A tryptophan, with its broad, flat ring, marked one end of the site on EspC, a type VII secretion protein from Micromonosporaceae. From there, a largely helical surface ran past a second tryptophan and along a strip of nonpolar side chains edged with glutamates. The binder was a 78-residue minibinder that laid two helices against it.

Target sequence: MPHSGDELGADLVDLWEAGQYELKPVAAQIREAAGQLLLADTVGYNWYRDGKLGGPYGPAKPAWESLRDEFFEVLKETAENLDLTGDAMVMAADEYAGTDSVAAKKFEELKPAVIAAHPEGTPQ

Starting binder: SRRVVRRIKRNFSRRLSDIFDDNEDVLERIARSRSPSARSNLDRLEELLLVQQRVSDDDEDRADVRRQLRRIRRLKRQ

Nothing here was measured: the structures were computed, and each replacement's effect was inferred from how a model judged the interface. Every variant was compared with the baseline, the best design up to that point.

## Ser37 to Gly

Changing the binder's Ser37 to Gly, early in the second helix, increased predicted affinity. Serine had hydrogen-bonded to the target's Trp47 and rested against it, whereas glycine only grazed it. Losing a hydrogen bond is usually a cost, but removing the side chain may have let the backbone settle closer to the target. This variant became the baseline.

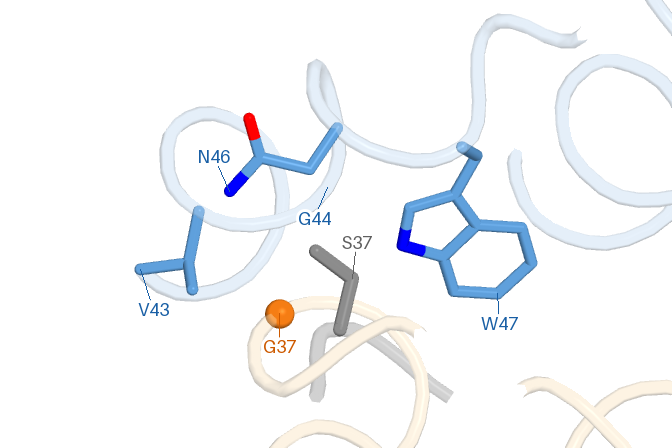
Ser37 to Gly near the target's Asn46 and Trp47, with the old side chain gray, the new one orange and target residues blue. Each close-up shows one of several predicted models, with close polar atoms joined by dashes; the discussion ignores those that don't recur across predictions.

## Arg15 to Val

With Arg15 to Val in the first helix, the binder was predicted to bind much more weakly. Arginine had done double duty, lying against the target's Val74 and forming a salt bridge with Glu77. Valine kept only the nonpolar contact, which suggested that the charge pair mattered.

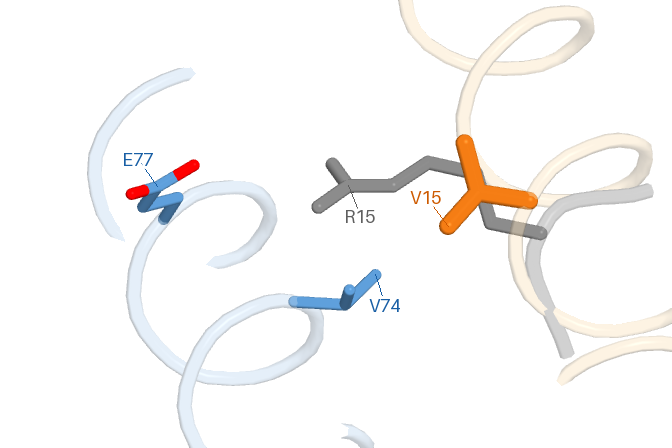
Arg15 to Val beside the target's Val74 and Glu77.

## Asn41 to Trp

Replacing Asn41 with Trp in the second helix left predicted affinity about the same. Asparagine had sat against the target's Trp47 and Trp64. The new ring lost Trp47, kept Trp64 and reached Leu37, Ala40, Leu67, Arg68 and Phe71. Touching more of the target brought no net gain, perhaps because the bulk was costly to accommodate, and the baseline stood.

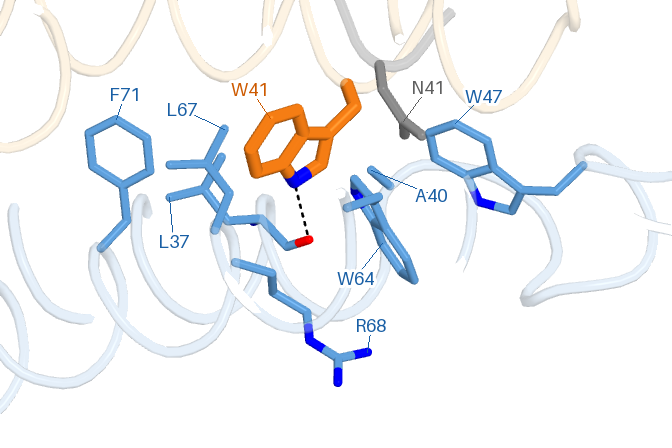
Asn41 to Trp among target residues including Trp47, Trp64, Leu67 and Phe71.

## Gly37 to Arg

Changing Gly37 to Arg was predicted to destabilize the complex greatly. Glycine had just brushed the target's Trp47, but with arginine the model could not place the binder reliably, so no new contacts could be read. A long, charged side chain plausibly had no room here.

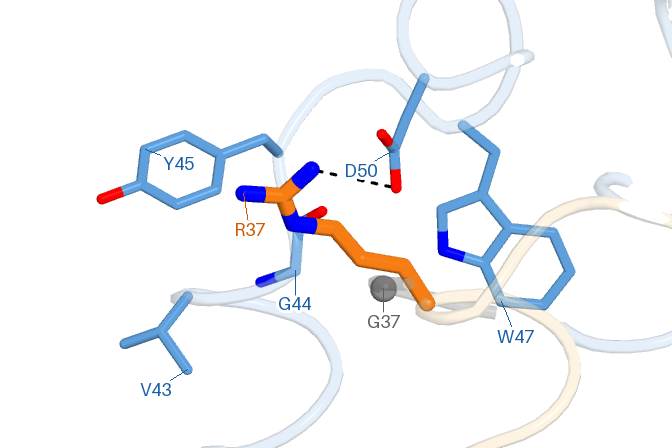
Gly37 to Arg near the target's Val43, Trp47 and Asp50.

## Arg54 to Val

The replacement of Arg54 with Val, late in the second helix, lowered predicted affinity. Arginine had made glancing contact with the target's Gln29, and valine made no consistent contact. So faint a loss did not explain the result well, although valine's poorer fit in helices may have contributed.

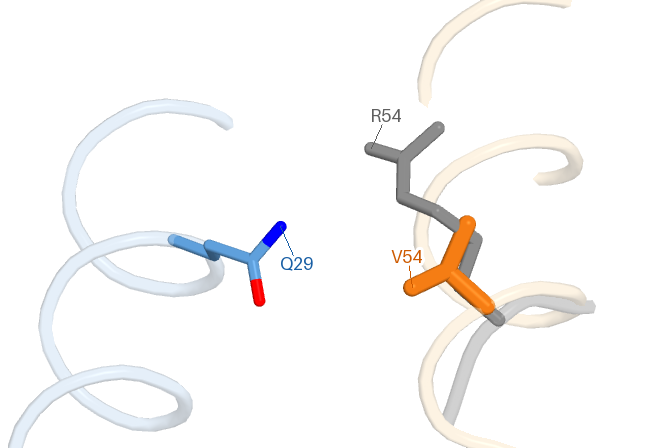
Arg54 to Val beside the target's Gln29.

## Arg2 to Leu

Changing Arg2 to Leu, at the start of the first helix, made no appreciable difference to the modelled interaction. Arginine had skimmed the target's Ala18 and Glu22, while leucine held no lasting contact. The position seemed to contribute little in this baseline, and arginine stayed.

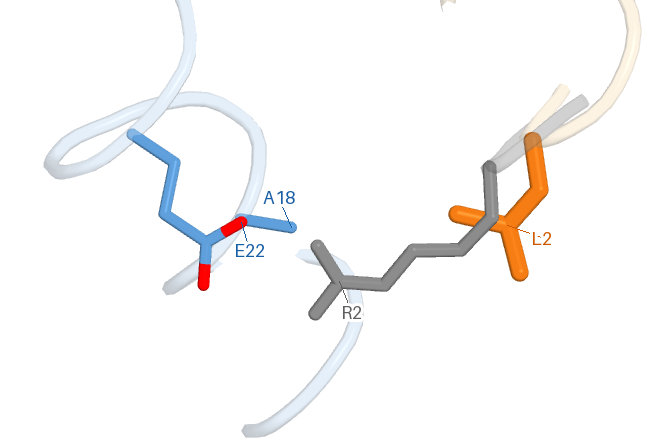
Arg2 to Leu near the target's Ala18 and Glu22.

## Ala38 to Val

When the binder's Ala38 was changed to Val, the modelled interaction got weaker. Both residues lay against the target's Trp47, so the contacts alone offered no explanation. Valine branches close to the backbone, and may have crowded the ring or strained the beginning of the second helix.

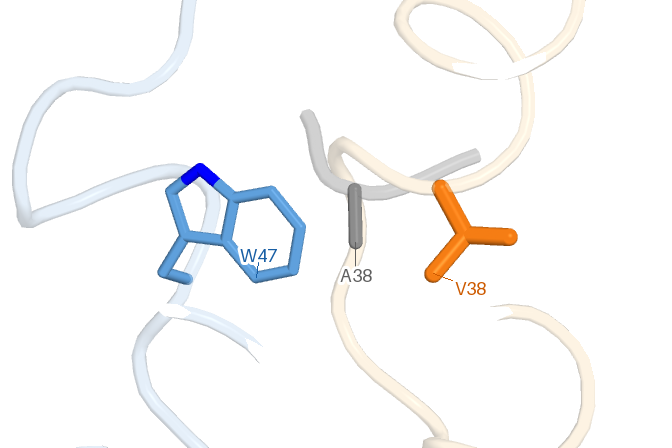
Ala38 to Val against the target's Trp47.

## Leu27 to Ala

Changing Leu27 to Ala in the first helix sharply decreased predicted affinity. Leucine had only lightly touched the target's Leu67, yet with alanine the model found no trustworthy arrangement of the complex. Leucine may have supported the packing of the binder's own helices, a role that target contacts would not reveal.

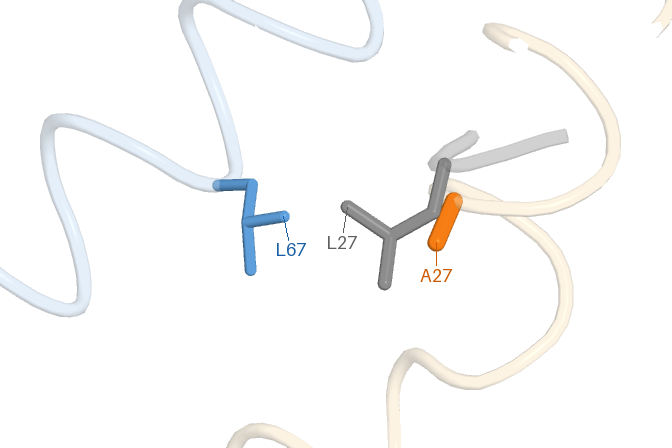
Leu27 to Ala beside the target's Leu67.

## Leu45 to Asp

Predicted affinity was far lower after replacing Leu45 with Asp, midway along the second helix. Leucine had nestled against the target's Trp64 and Phe71, and the variant's binding position was too uncertain to interpret. Burying a carboxylate among aromatic rings strips away its water without supplying a partner, the likely cost here.

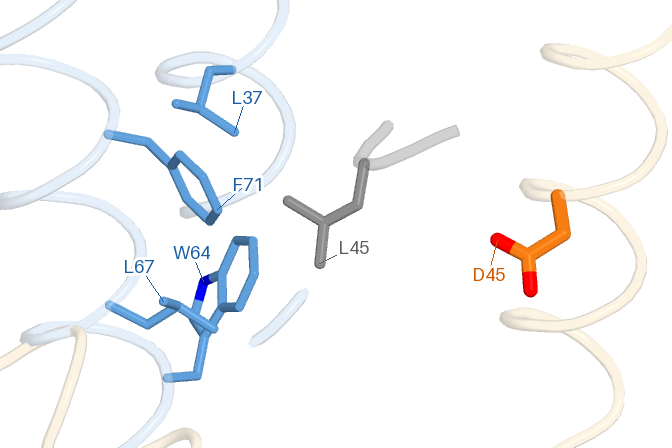
Leu45 to Asp, overlaid on the earlier design's position, with the target's Leu37, Trp64, Leu67 and Phe71.

## Ile30 to Phe

With Ile30 changed to Phe, late in the first helix, the binder was predicted to bind about as tightly as before. Each side chain leaned on the target's Trp64. The spot apparently accepted either an aliphatic or an aromatic group without rewarding extra size, and isoleucine was retained.

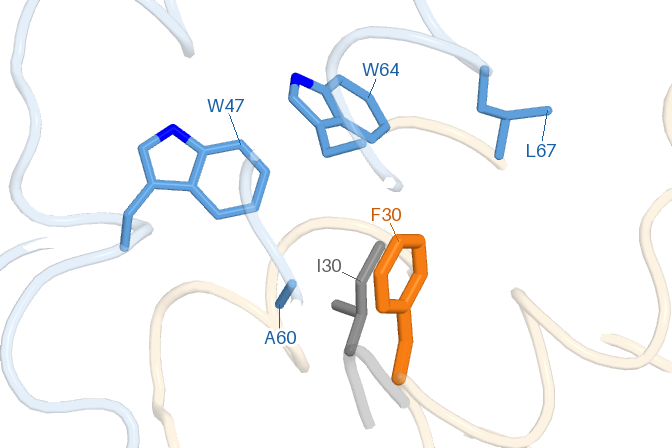
Ile30 to Phe near the target's Trp47, Ala60, Trp64 and Leu67.

## Arg15 to Gln

Changing the binder's Arg15 to Gln decreased predicted affinity. Like valine, glutamine preserved the contact with the target's Val74 but lost the salt bridge to Glu77, so both results pointed to the positive charge. The penalty was smaller this time, possibly because glutamine is longer, polar and more comfortable in a helix.

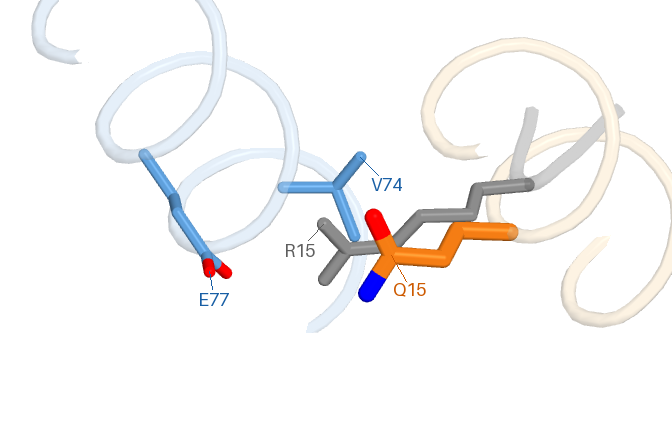
Arg15 to Gln beside the target's Val74 and Glu77.

## Leu27 to Trp

The binder was predicted to bind more weakly on changing Leu27 to Trp. It also sat differently on the target: where leucine had grazed Leu67, tryptophan met the target's Val26, in another part of the site. Together with the alanine result, this suggested that the original arrangement needed a medium-sized side chain here.

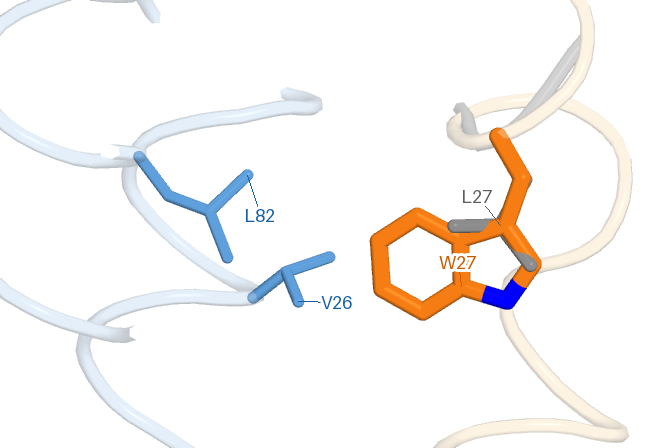
Leu27 to Trp, with the old binder overlaid on the variant's position, near the target's Val26 and Leu82.

## Gln53 to Ala

Replacing Gln53 with Ala in the second helix had essentially no effect on predicted affinity. Neither residue engaged the target consistently, and both suit a helix, so there was probably little to gain or lose. The baseline kept glutamine.

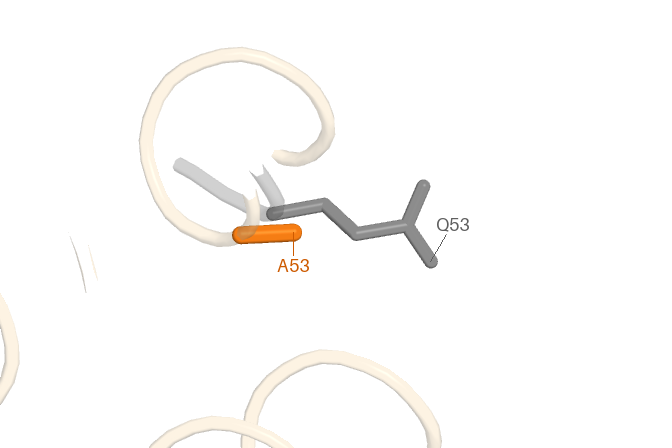
Gln53 to Ala, with no target residue close enough to be drawn.

## Val26 to Met

Changing Val26 to Met in the binder's first helix was predicted to destabilize the complex. Valine had rested on the target's Ala63, and methionine reached Leu67 as well. Elsewhere, the binder's Ile30 met Ala63 and its Pro36 met the target's Asn46. These gains did not account for the outcome, though immobilizing a flexible methionine may have cost more than it returned.

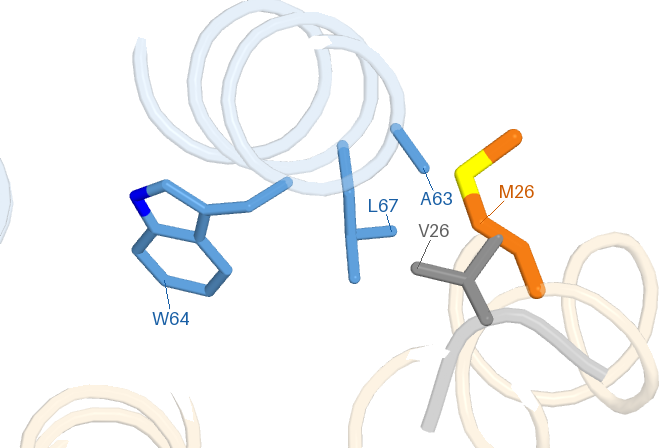
Val26 to Met beside the target's Ala63, Trp64 and Leu67.

## Gly37 to Lys

The modelled interaction got much weaker when the binder's Gly37 was changed to Lys. Lysine lay against the target's Trp47 more fully than glycine had, to no benefit. With glycine ahead of serine and far ahead of both long, basic residues, the simplest reading was that any side chain got in the way, although charge may have added to the penalty.

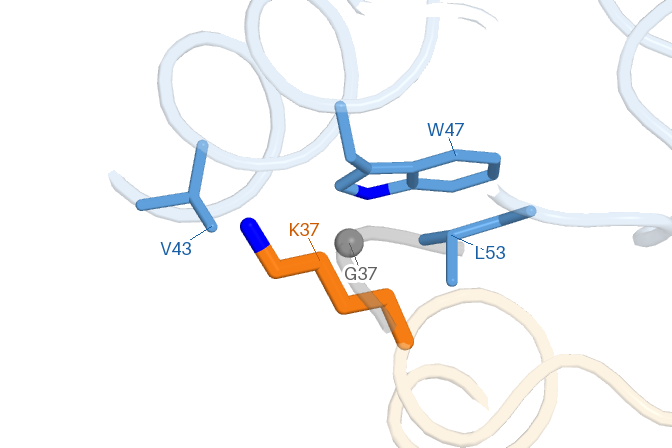
Gly37 to Lys near the target's Val43, Trp47 and Leu53.

## Asn41 to Ala

Changing the binder's Asn41 to Ala was predicted to stabilize the complex. Alanine kept the contacts with the target's Trp47 and Trp64, while the binder's Leu16, Val26 and Pro36 gained contacts with the target's Leu75, Leu67 and Asn46, respectively. A methyl group probably suited the two rings better than a polar amide and let the helices seat more closely. This became the baseline, with Gly37 and Ala41.

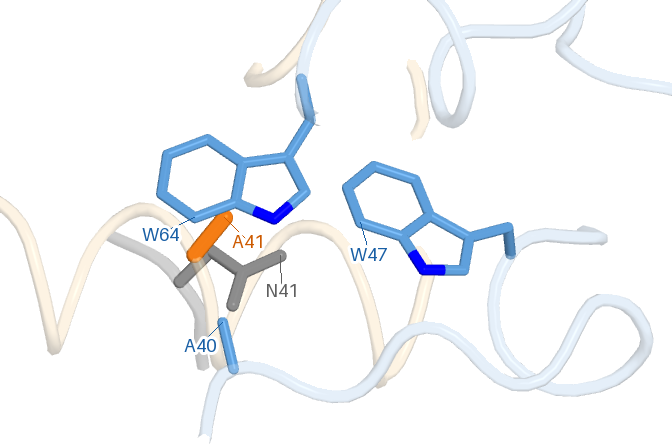
Asn41 to Ala beside the target's Ala40, Trp47 and Trp64.

## Ser40 to Asn

Predicted affinity held roughly steady with Ser40 changed to Asn in the second helix. Both residues touched the target's Asp41 and hydrogen-bonded to its backbone, so either small polar group seemed able to do the job. A new contact between the binder's Ser35 and the target's Tyr48 brought no evident advantage, and serine remained.

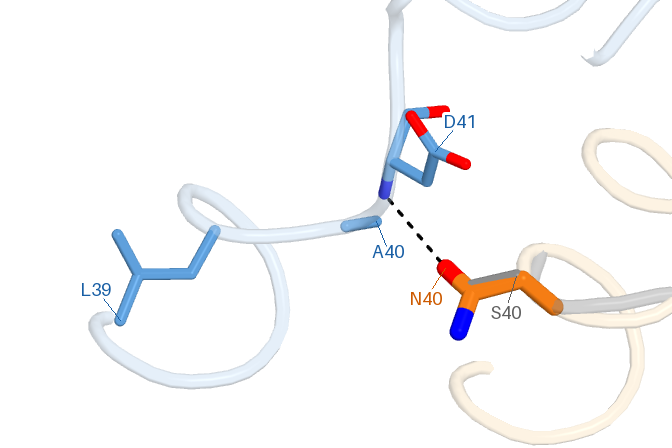
Ser40 to Asn near the target's Leu39, Ala40 and Asp41.

## Ala41 to Phe

Replacing the binder's Ala41 with Phe lowered predicted affinity. The ring kept the target's Trp64 and reached Leu37, Leu67 and Arg68, but gave up Trp47, as tryptophan had. Some contacts appeared elsewhere, yet the binder's Leu16 and Val26 lost those gained with alanine, and its Ser40 lost the backbone hydrogen bond. The ring may have propped the surfaces apart, consistent with tryptophan having merely matched asparagine.

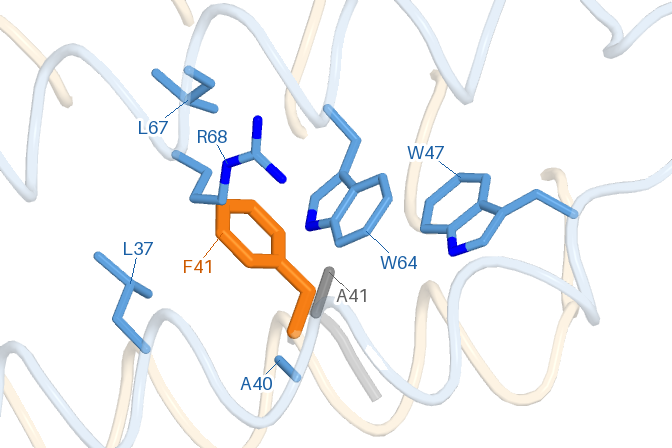
Ala41 to Phe among target residues including Leu37, Trp47, Trp64 and Arg68.

## Ile8 to Leu

With Ile8 changed to Leu in the first helix, the binder was predicted to bind more tightly. Isoleucine had touched the target's Leu82, and leucine added Leu23 and Thr85, although the binder's Leu16 lost contact with the target's Val74. The two residues are isomers, so the gain probably came from shape: leucine branches farther from the backbone, which may have helped it fill this patch. The replacement was kept.

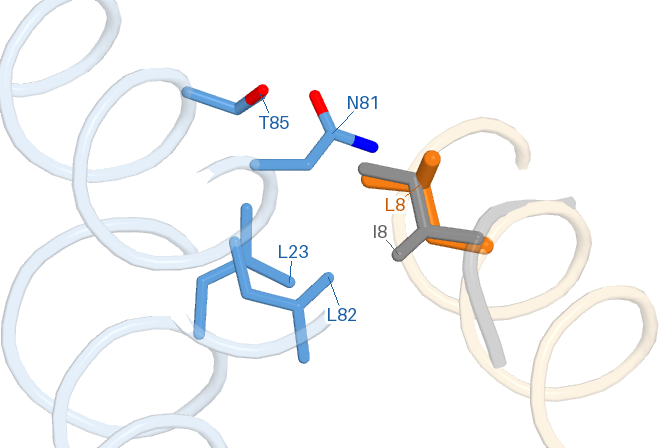
Ile8 to Leu among the target's Leu23, Asn81, Leu82 and Thr85.

## What the target favored

The best design overall combined Ile8 to Leu, Ser37 to Gly and Asn41 to Ala. Its predicted affinity was far higher than that of the starting binder, and its interface was modelled with confidence.

Final binder: SRRVVRRLKRNFSRRLSDIFDDNEDVLERIARSRSPGARSALDRLEELLLVQQRVSDDDEDRADVRRQLRRIRRLKRQ

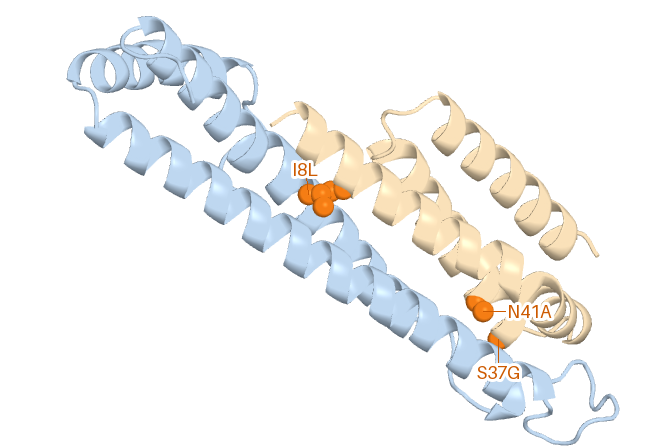
The whole final complex, with the target pale blue, the binder pale orange and the side chains that differ from the start as orange spheres.

The predictions favored nonpolar side chains along the target's hydrophobic strip. The binder's Leu8 fitted against the target's Leu23, Leu82 and Thr85, and its Leu45 against Trp64 and Phe71. The binder's Phe12, Leu16, Ile19, Phe20 and Leu48 covered the region around the target's Phe71 and Leu75, though none was varied. Farther along the binder, leucine was preferred at 27 and valine at 26, while 30 accepted isoleucine or phenylalanine.

Near the target's Trp47, the predictions favored very small binder residues: glycine at 37 and alanine at 38 and 41. At the polar edges, they favored arginine at 15, paired with the target's Glu77, and arginine over valine at 54. Either serine or asparagine served at 40, hydrogen-bonding to the backbone of the target's Asp41.

They argued against long, basic side chains at binder position 37, a buried acid at 45, loss of the charge at 15, and much smaller or larger residues at 27. Bulk added at 26, 38 or 41 never paid, even when it reached more of the target.